# Side-chain changes in a minibinder against ribosomal RNA large subunit methyltransferase H

The target is ribosomal RNA large subunit methyltransferase H from Bacillota.

Target sequence: MKINIVAVGRLKEKFWEDAVKEYTKWLEKYCECRVIEIPDGRTPEAEGIEIKKKVSGCVIACDVQGKLISSEDLADMIDKKASAGKSELTFLIGGSEGLSAEVKNLAEEKISFGRATFPHRMMRAILCEQIYRAFTILHHTPYHK

Starting binder sequence: NESELDEKVIEKALKELWEFLKKAGYSQKDAQIMLVIIFIRFIRKFGDKFSPEELERLEEVLEKVLKELQKQ

All structures and effects on binding described here are computed, and none has been measured.

1. F39L is predicted to impair binding severely. In the starting design, Phe39 in binder helix 2 rests against target Met122, whereas leucine makes no consistent contact with the target. The smaller side chain probably cannot reach the methionine, whose flexible, sulfur-containing chain pairs well with aromatic rings. The starting design remains the running best.

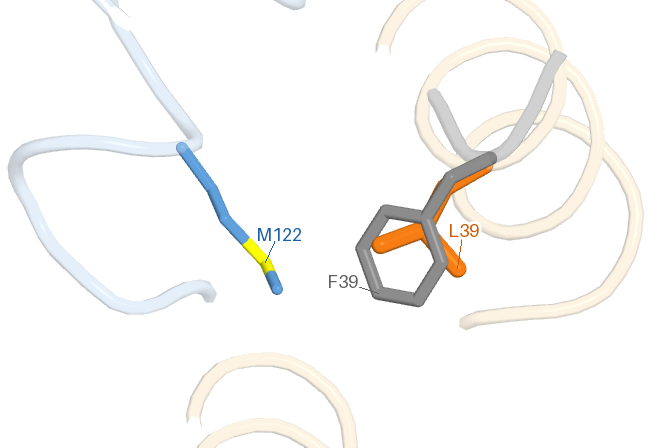
F39L beside target Met122, with the old side chain in gray, the new one in orange and target residues in blue. Here and below, any dashes link polar atoms that lie close in one sampled model; a bond that most other predictions lack is treated as absent in the text.

2. P52A+E63L is computed to be unfavorable. Both changes lie in binder helix 3. Ala52 touches target Thr117 as the proline did. Leu63 keeps the contact with target Phe15 and reaches Glu13, but it cannot accept the hydrogen bond that Glu63 received from Trp16. Binder Glu59 bonds to that tryptophan instead, while losing touch with target Pro119. This rearrangement may account for the loss, although the two changes cannot be separated, and neither is kept.

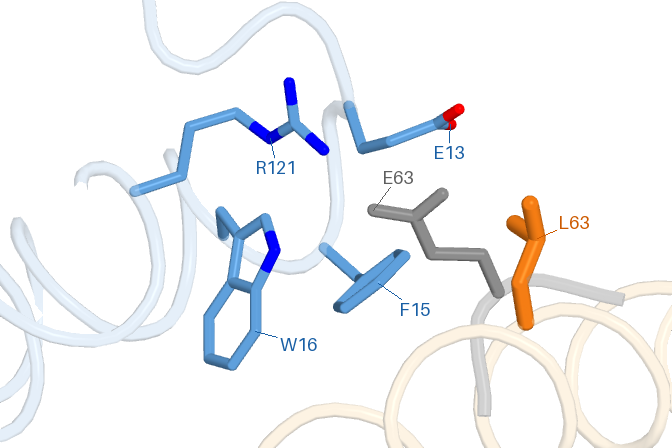
E63L with target Glu13, Phe15, Trp16 and Arg121.

3. K29Y+E56D gives a predicted loss. Tyrosine at position 29 of helix 2 removes a positive charge from the vicinity of target Lys14 and lies against Asp18. In helix 3, Asp56 only grazes target Pro119, as the glutamate did. Apart from binder Lys67 no longer resting against target Glu13, the contacts offer little explanation. The pair is dropped.

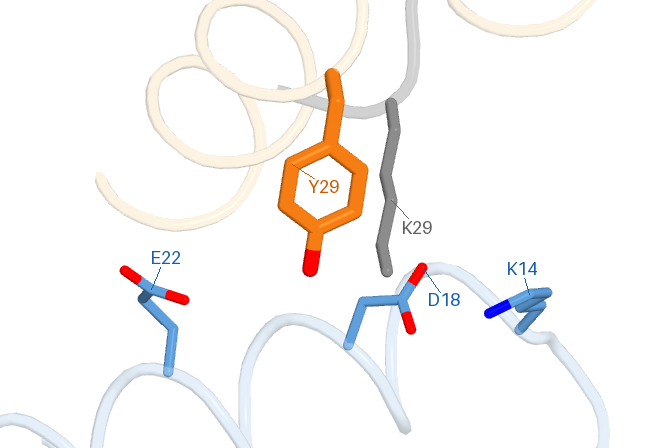
K29Y with target Lys14, Asp18 and Glu22.

4. I43V+E59Q is predicted to improve binding. Val43 in helix 2 stays against target Met122 but gives up the isoleucine's contact with Phe118. Gln59 in helix 3 retains the glutamate's contacts with target Trp16, Pro119 and Met122 and adds a hydrogen bond to the Met122 backbone, while binder Glu56 settles against Pro119. A neutral amide that can donate a hydrogen bond plausibly suits these largely nonpolar surroundings better than a carboxylate, though neither change is tested alone. This design becomes the running best.

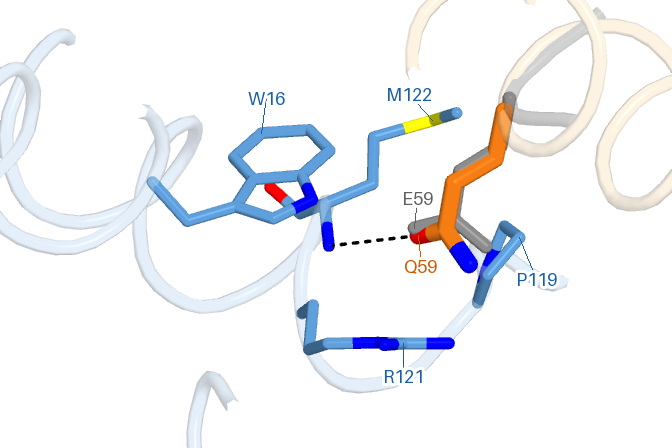
E59Q with target Trp16, Pro119, Arg121 and Met122.

5. I37M is computed to be favorable. Methionine at this helix 2 position meets the same target residues as isoleucine: Glu22, Tyr23 and Trp26. The only other difference is that binder Leu55 loses contact with target Pro119, so the contacts do not explain the gain. An unbranched, flexible chain may simply fit the aromatic rings more closely. Met37 is carried forward with Val43 and Gln59.

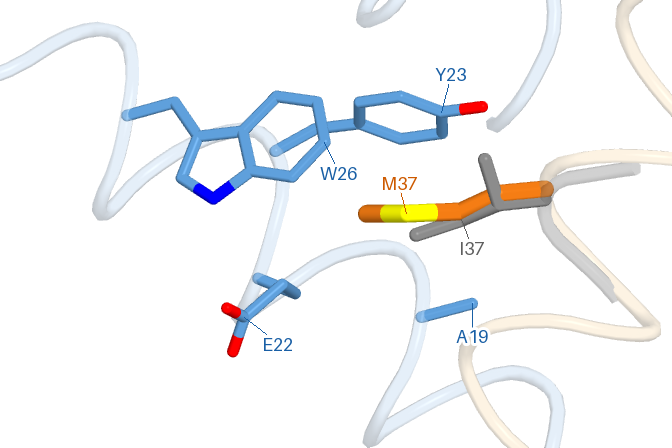
I37M with target Ala19, Glu22, Tyr23 and Trp26.

6. Q32E is predicted to be harmless but brings no gain. Gln32 in helix 2 only brushes target Phe15. The glutamate places a negative charge near target Asp18, and binder Lys29 comes into contact with that aspartate. Any repulsion seems small or compensated, as is plausible at the edge of an interface. The running best keeps Gln32.

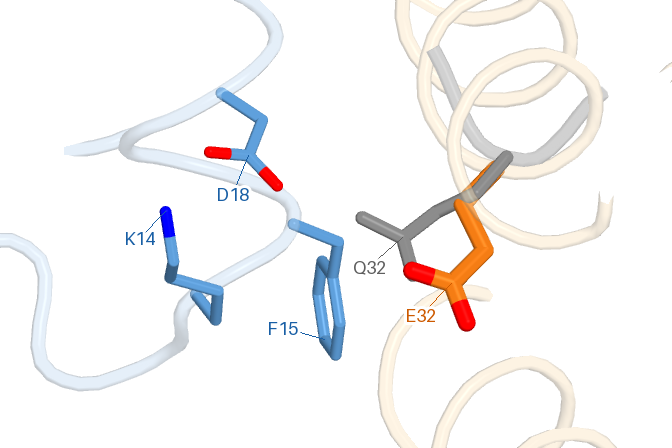
Q32E with target Lys14, Phe15 and Asp18.

7. L66K produces a large predicted loss. Leu66 in helix 3 lies against the ring of target Phe15. With lysine there, the binder cannot be placed reliably on the target, so no new contacts can be described. A likely reason is that a charged group is costly where leucine covered a hydrophobic surface. The change is discarded.

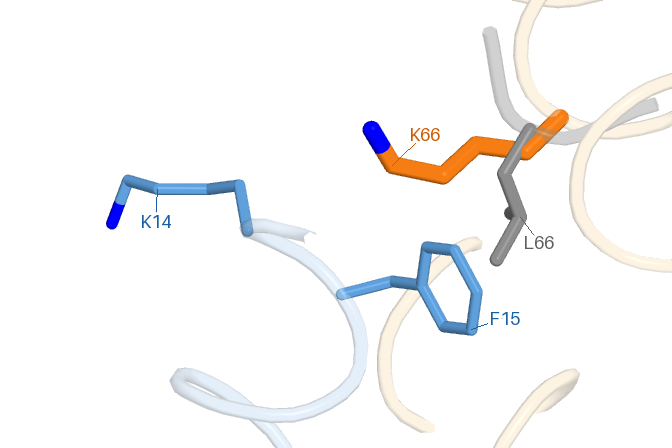
L66K with target Lys14 and Phe15.

8. V36A+D48N is predicted to be very harmful. Both changes are in helix 2. Val36 contacts target Trp16 and Ala19, whereas alanine reaches only the tryptophan. Asp48 forms hydrogen bonds to the backbone of target Arg115 and Ala116, but asparagine makes only glancing contact with this loop. Binder Ile40 and Val43 also lose target Glu129 and Ile126, respectively, although Val43 gains Phe118. Either the smaller hydrophobic side chain or the missing hydrogen bonds could be responsible, and the running best stands.

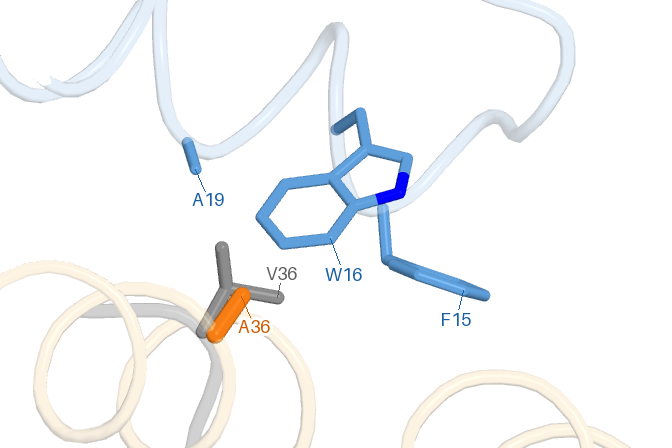
V36A with target Phe15, Trp16 and Ala19.

9. V36I+M37F is predicted to impair binding. Both side chains keep their earlier partners, with Ile36 adding target Phe15 and Phe37 adding Ala19. Further along helix 2, however, Ile40 loses target Glu129 and Val43 loses Ile126. The extra bulk may shift the helix away from that part of the target, offsetting the contacts gained here and elsewhere. Neither change can be blamed alone, and both are dropped.

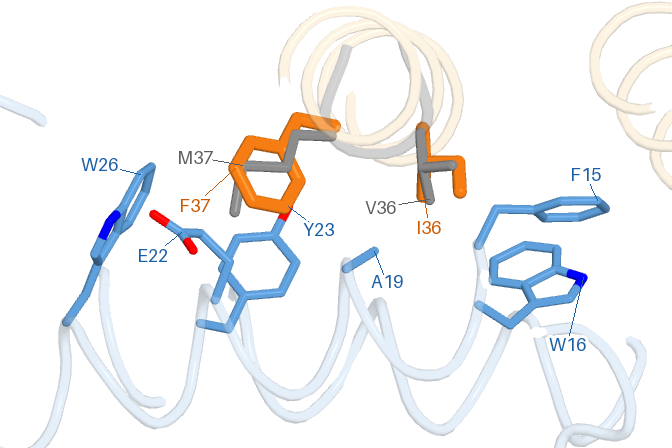
V36I+M37F with target Phe15, Trp16, Ala19, Glu22, Tyr23 and Trp26.

10. I33M is computed to be unfavorable. Ile33 in helix 2 sits against target Asp18 and Glu22, and methionine keeps both while also reaching Ala19. No contact is lost, so the cause is unclear. The compact, more rigid isoleucine may fit this stretch of target helix better, and it is retained.

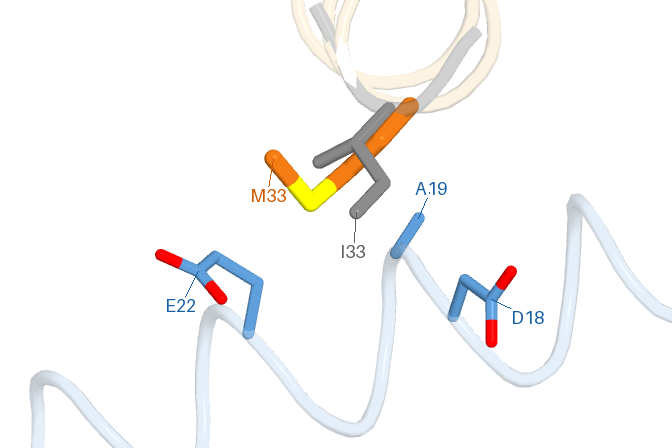
I33M with target Asp18, Ala19 and Glu22.

11. I33L also gives a predicted loss. Leucine keeps target Glu22 but trades Asp18 for Ala19, and binder Leu55 regains target Pro119. Since methionine keeps Asp18 and is unfavorable too, that lost contact cannot explain both results. Both replacements lack isoleucine's branch at the beta carbon, suggesting that shape matters here beyond hydrophobicity. Ile33 stays.

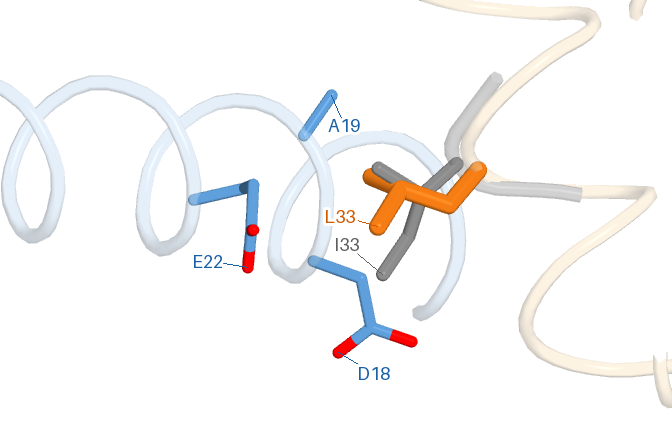
I33L with target Asp18, Ala19 and Glu22.

12. E56V+E63F is predicted to be harmful. Val56 has only a marginal contact with target Pro119, against which the glutamate rested. In the running best, Glu63 touches target Phe15, accepts a hydrogen bond from Trp16 and forms a salt bridge with Arg121. Phenylalanine lies against Glu13, Phe15 and Trp16 but can make neither polar interaction. Added nonpolar contact apparently does not repay those losses, although Val56 may share the cost. The pair is not kept.

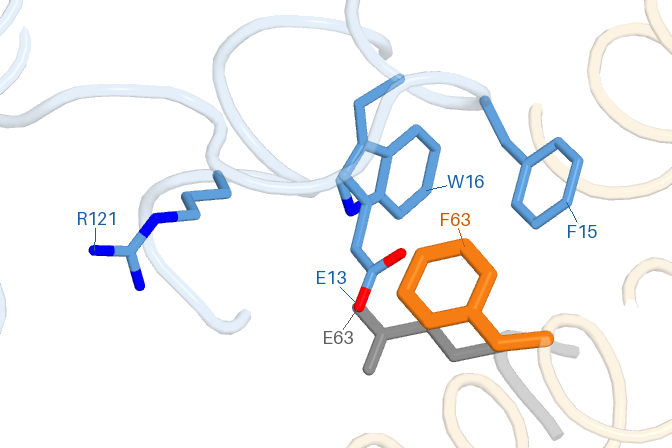
E63F with target Glu13, Phe15, Trp16 and Arg121.

13. With V36A+E63D, predicted binding falls sharply. Ala36 now only skims target Phe15, Trp16 and Ala19. Asp63 preserves the negative charge and the Phe15 contact, but it makes neither the hydrogen bond to Trp16 nor the salt bridge with Arg121, probably because it is too short. Its charge instead lies near that of target Glu13. Both designs containing Ala36 show large losses, which points toward a need for valine's volume, though each carries a second change. The running best is unchanged.

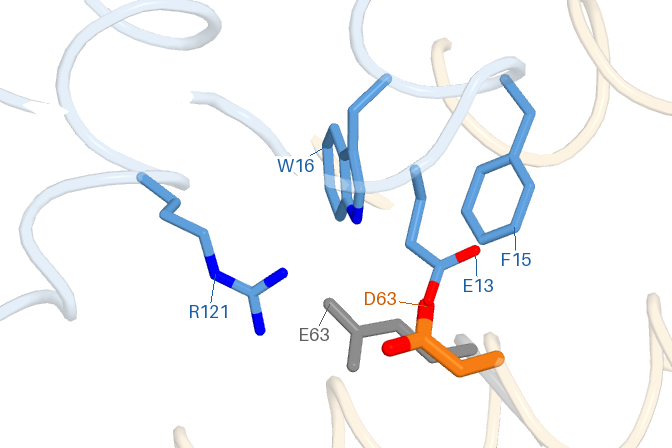
E63D with target Glu13, Phe15, Trp16 and Arg121.

14. Q32T is computed to be neutral. Threonine makes fuller contact with target Phe15 than glutamine does, and binder Leu55 again touches target Pro119. Together with the glutamate result, this suggests that position 32 contributes little and accepts a range of polar side chains. The change is not adopted.

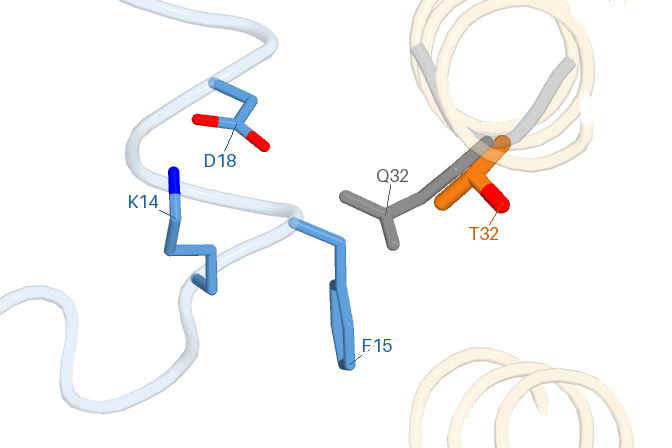
Q32T with target Lys14, Phe15 and Asp18.

15. E63V is predicted to impair binding. Valine touches target Glu13 and Phe15 but loses the interactions with Trp16 and Arg121, and binder Val43 parts from target Ile126. This design isolates position 63 and agrees with the paired leucine, phenylalanine and aspartate designs. Glutamate seems to be favored for combining a carboxylate with enough reach to use it, and it remains in place.

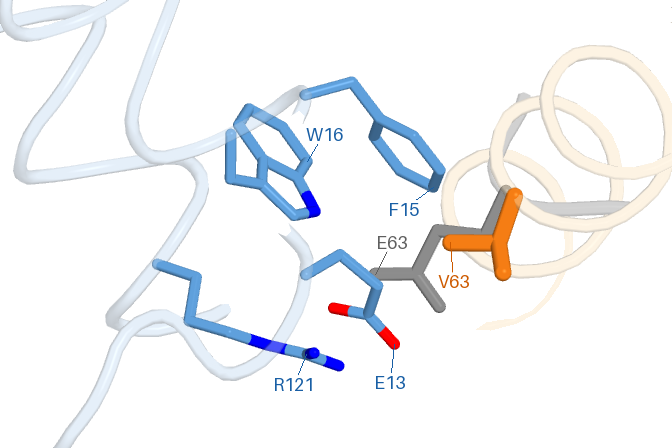
E63V with target Glu13, Phe15, Trp16 and Arg121.

16. K29R+P52S yields a predicted gain. Whereas Lys29 sat near the like charge of target Lys14, Arg29 forms a salt bridge with Asp18. Ser52 keeps the proline's contact with target Thr117 and adds a hydrogen bond to its backbone. Nearby, binder Arg44 gains a hydrogen bond to the backbone of target Ile69, and Val43 exchanges target Ile126 for Phe118. Binder Asp48 loses its bonds to the backbone of target Arg115 and Ala116, so these appear dispensable in this setting. The new polar interactions, which the earlier Tyr29 and Ala52 did not make, probably underlie the gain, but their shares are unknown. This design becomes the running best.

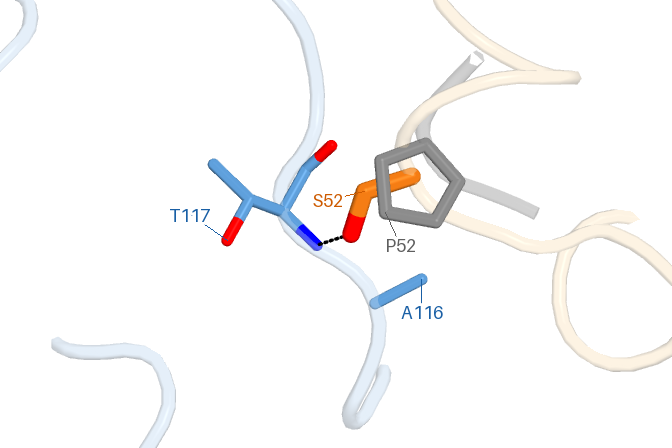
P52S with target Ala116 and Thr117.

17. I40V+L55H leaves predicted binding about the same. Val40 in helix 2 keeps target Ala125, Ile126 and Glu129 but no longer reaches Trp16 or Met122, and binder Phe39 also loses Met122. In helix 3, His55 retains the leucine's contact with target Phe118, adds Ala116 and Pro119, and forms a hydrogen bond to the Thr117 backbone. Gains along this target loop may balance the lost hydrophobic contacts, so neither change is shown to be neutral alone. The pair is not carried forward.

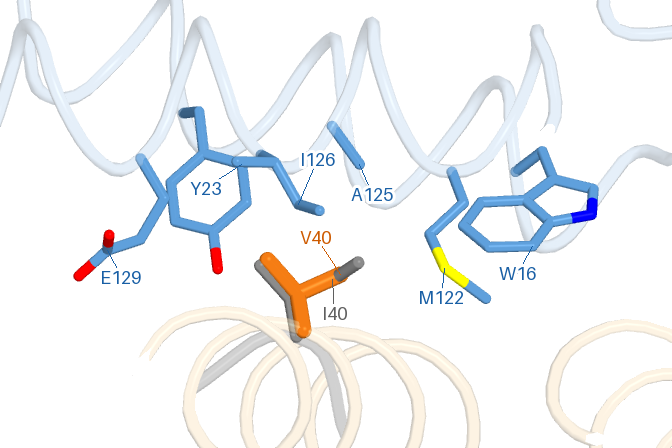
I40V with target Trp16, Tyr23, Met122, Ala125, Ile126 and Glu129.

18. G47H+E56Q is predicted to be neither helpful nor harmful. Gly47 in helix 2 has no persistent contact with the target, whereas histidine lies against target Phe118 and forms a hydrogen bond to the Phe113 backbone. Gln56 touches target Pro119 just as the glutamate did. The contacts do not explain why the added interactions bring no benefit, and the running best is retained.

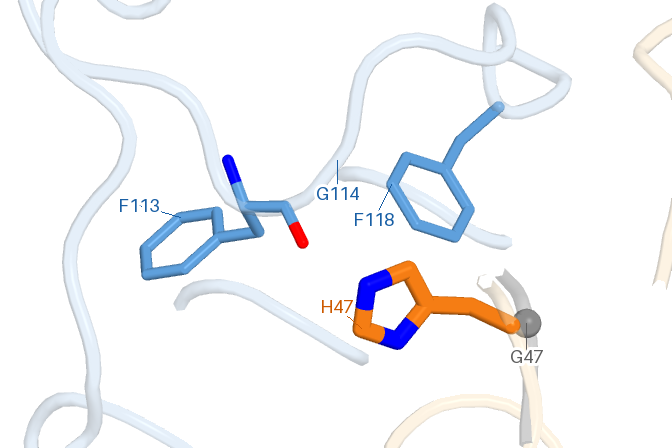
G47H with target Phe113, Gly114 and Phe118.

The best design overall is design 16, which carries K29R+I37M+I43V+P52S+E59Q. It is predicted to bind much better than the starting design, and its interface is modelled with confidence.

Final binder sequence: NESELDEKVIEKALKELWEFLKKAGYSQRDAQIMLVMIFIRFVRKFGDKFSSEELERLQEVLEKVLKELQKQ

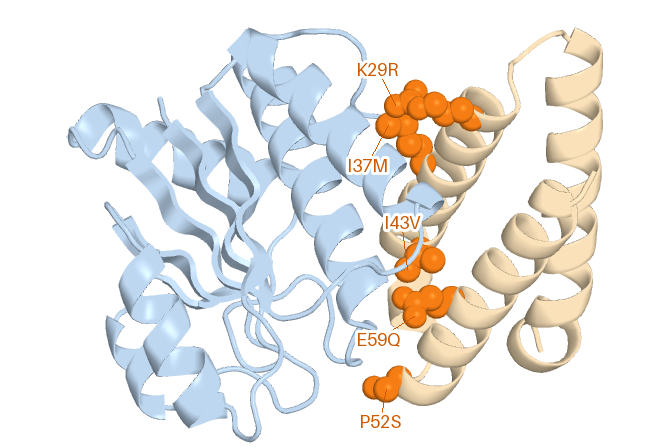
The final complex, with the target in pale blue, the binder in pale orange and the side chains that differ from the start as orange spheres.

The predictions favor a binder that covers the target's hydrophobic surface with closely fitting side chains from helices 2 and 3. Phe39 against target Met122 and Leu66 against target Phe15 have the clearest support, since a single change at either brings a large predicted loss. Position 33 favors beta-branched isoleucine, and position 37 favors flexible methionine beside target Tyr23 and Trp26. On the evidence of paired changes, position 36 suits a valine-sized side chain beside target Trp16 and Ala19. Binder Ile40, Val43, Leu55 and Leu62 complete the nonpolar face.

Among polar side chains, the predictions favor glutamate at position 63, which reaches target Trp16 and Arg121. Paired changes also support neutral glutamine at 59 by the target Met122 backbone, arginine at 29 opposite Asp18, and serine at 52 by the Thr117 backbone. Binder Arg44 bonds to target Ile69, Phe113 and Gln130, and binder Lys67 pairs with target Glu13, but neither is varied here. Position 32 appears tolerant.

The predictions argue against shrinking Phe39 or Val36, placing a positive charge at 66, replacing Glu63 with a shorter or nonpolar side chain, and enlarging positions 36 and 37 together. Added contacts alone are a poor guide on this target, since several designs gain them with no predicted benefit.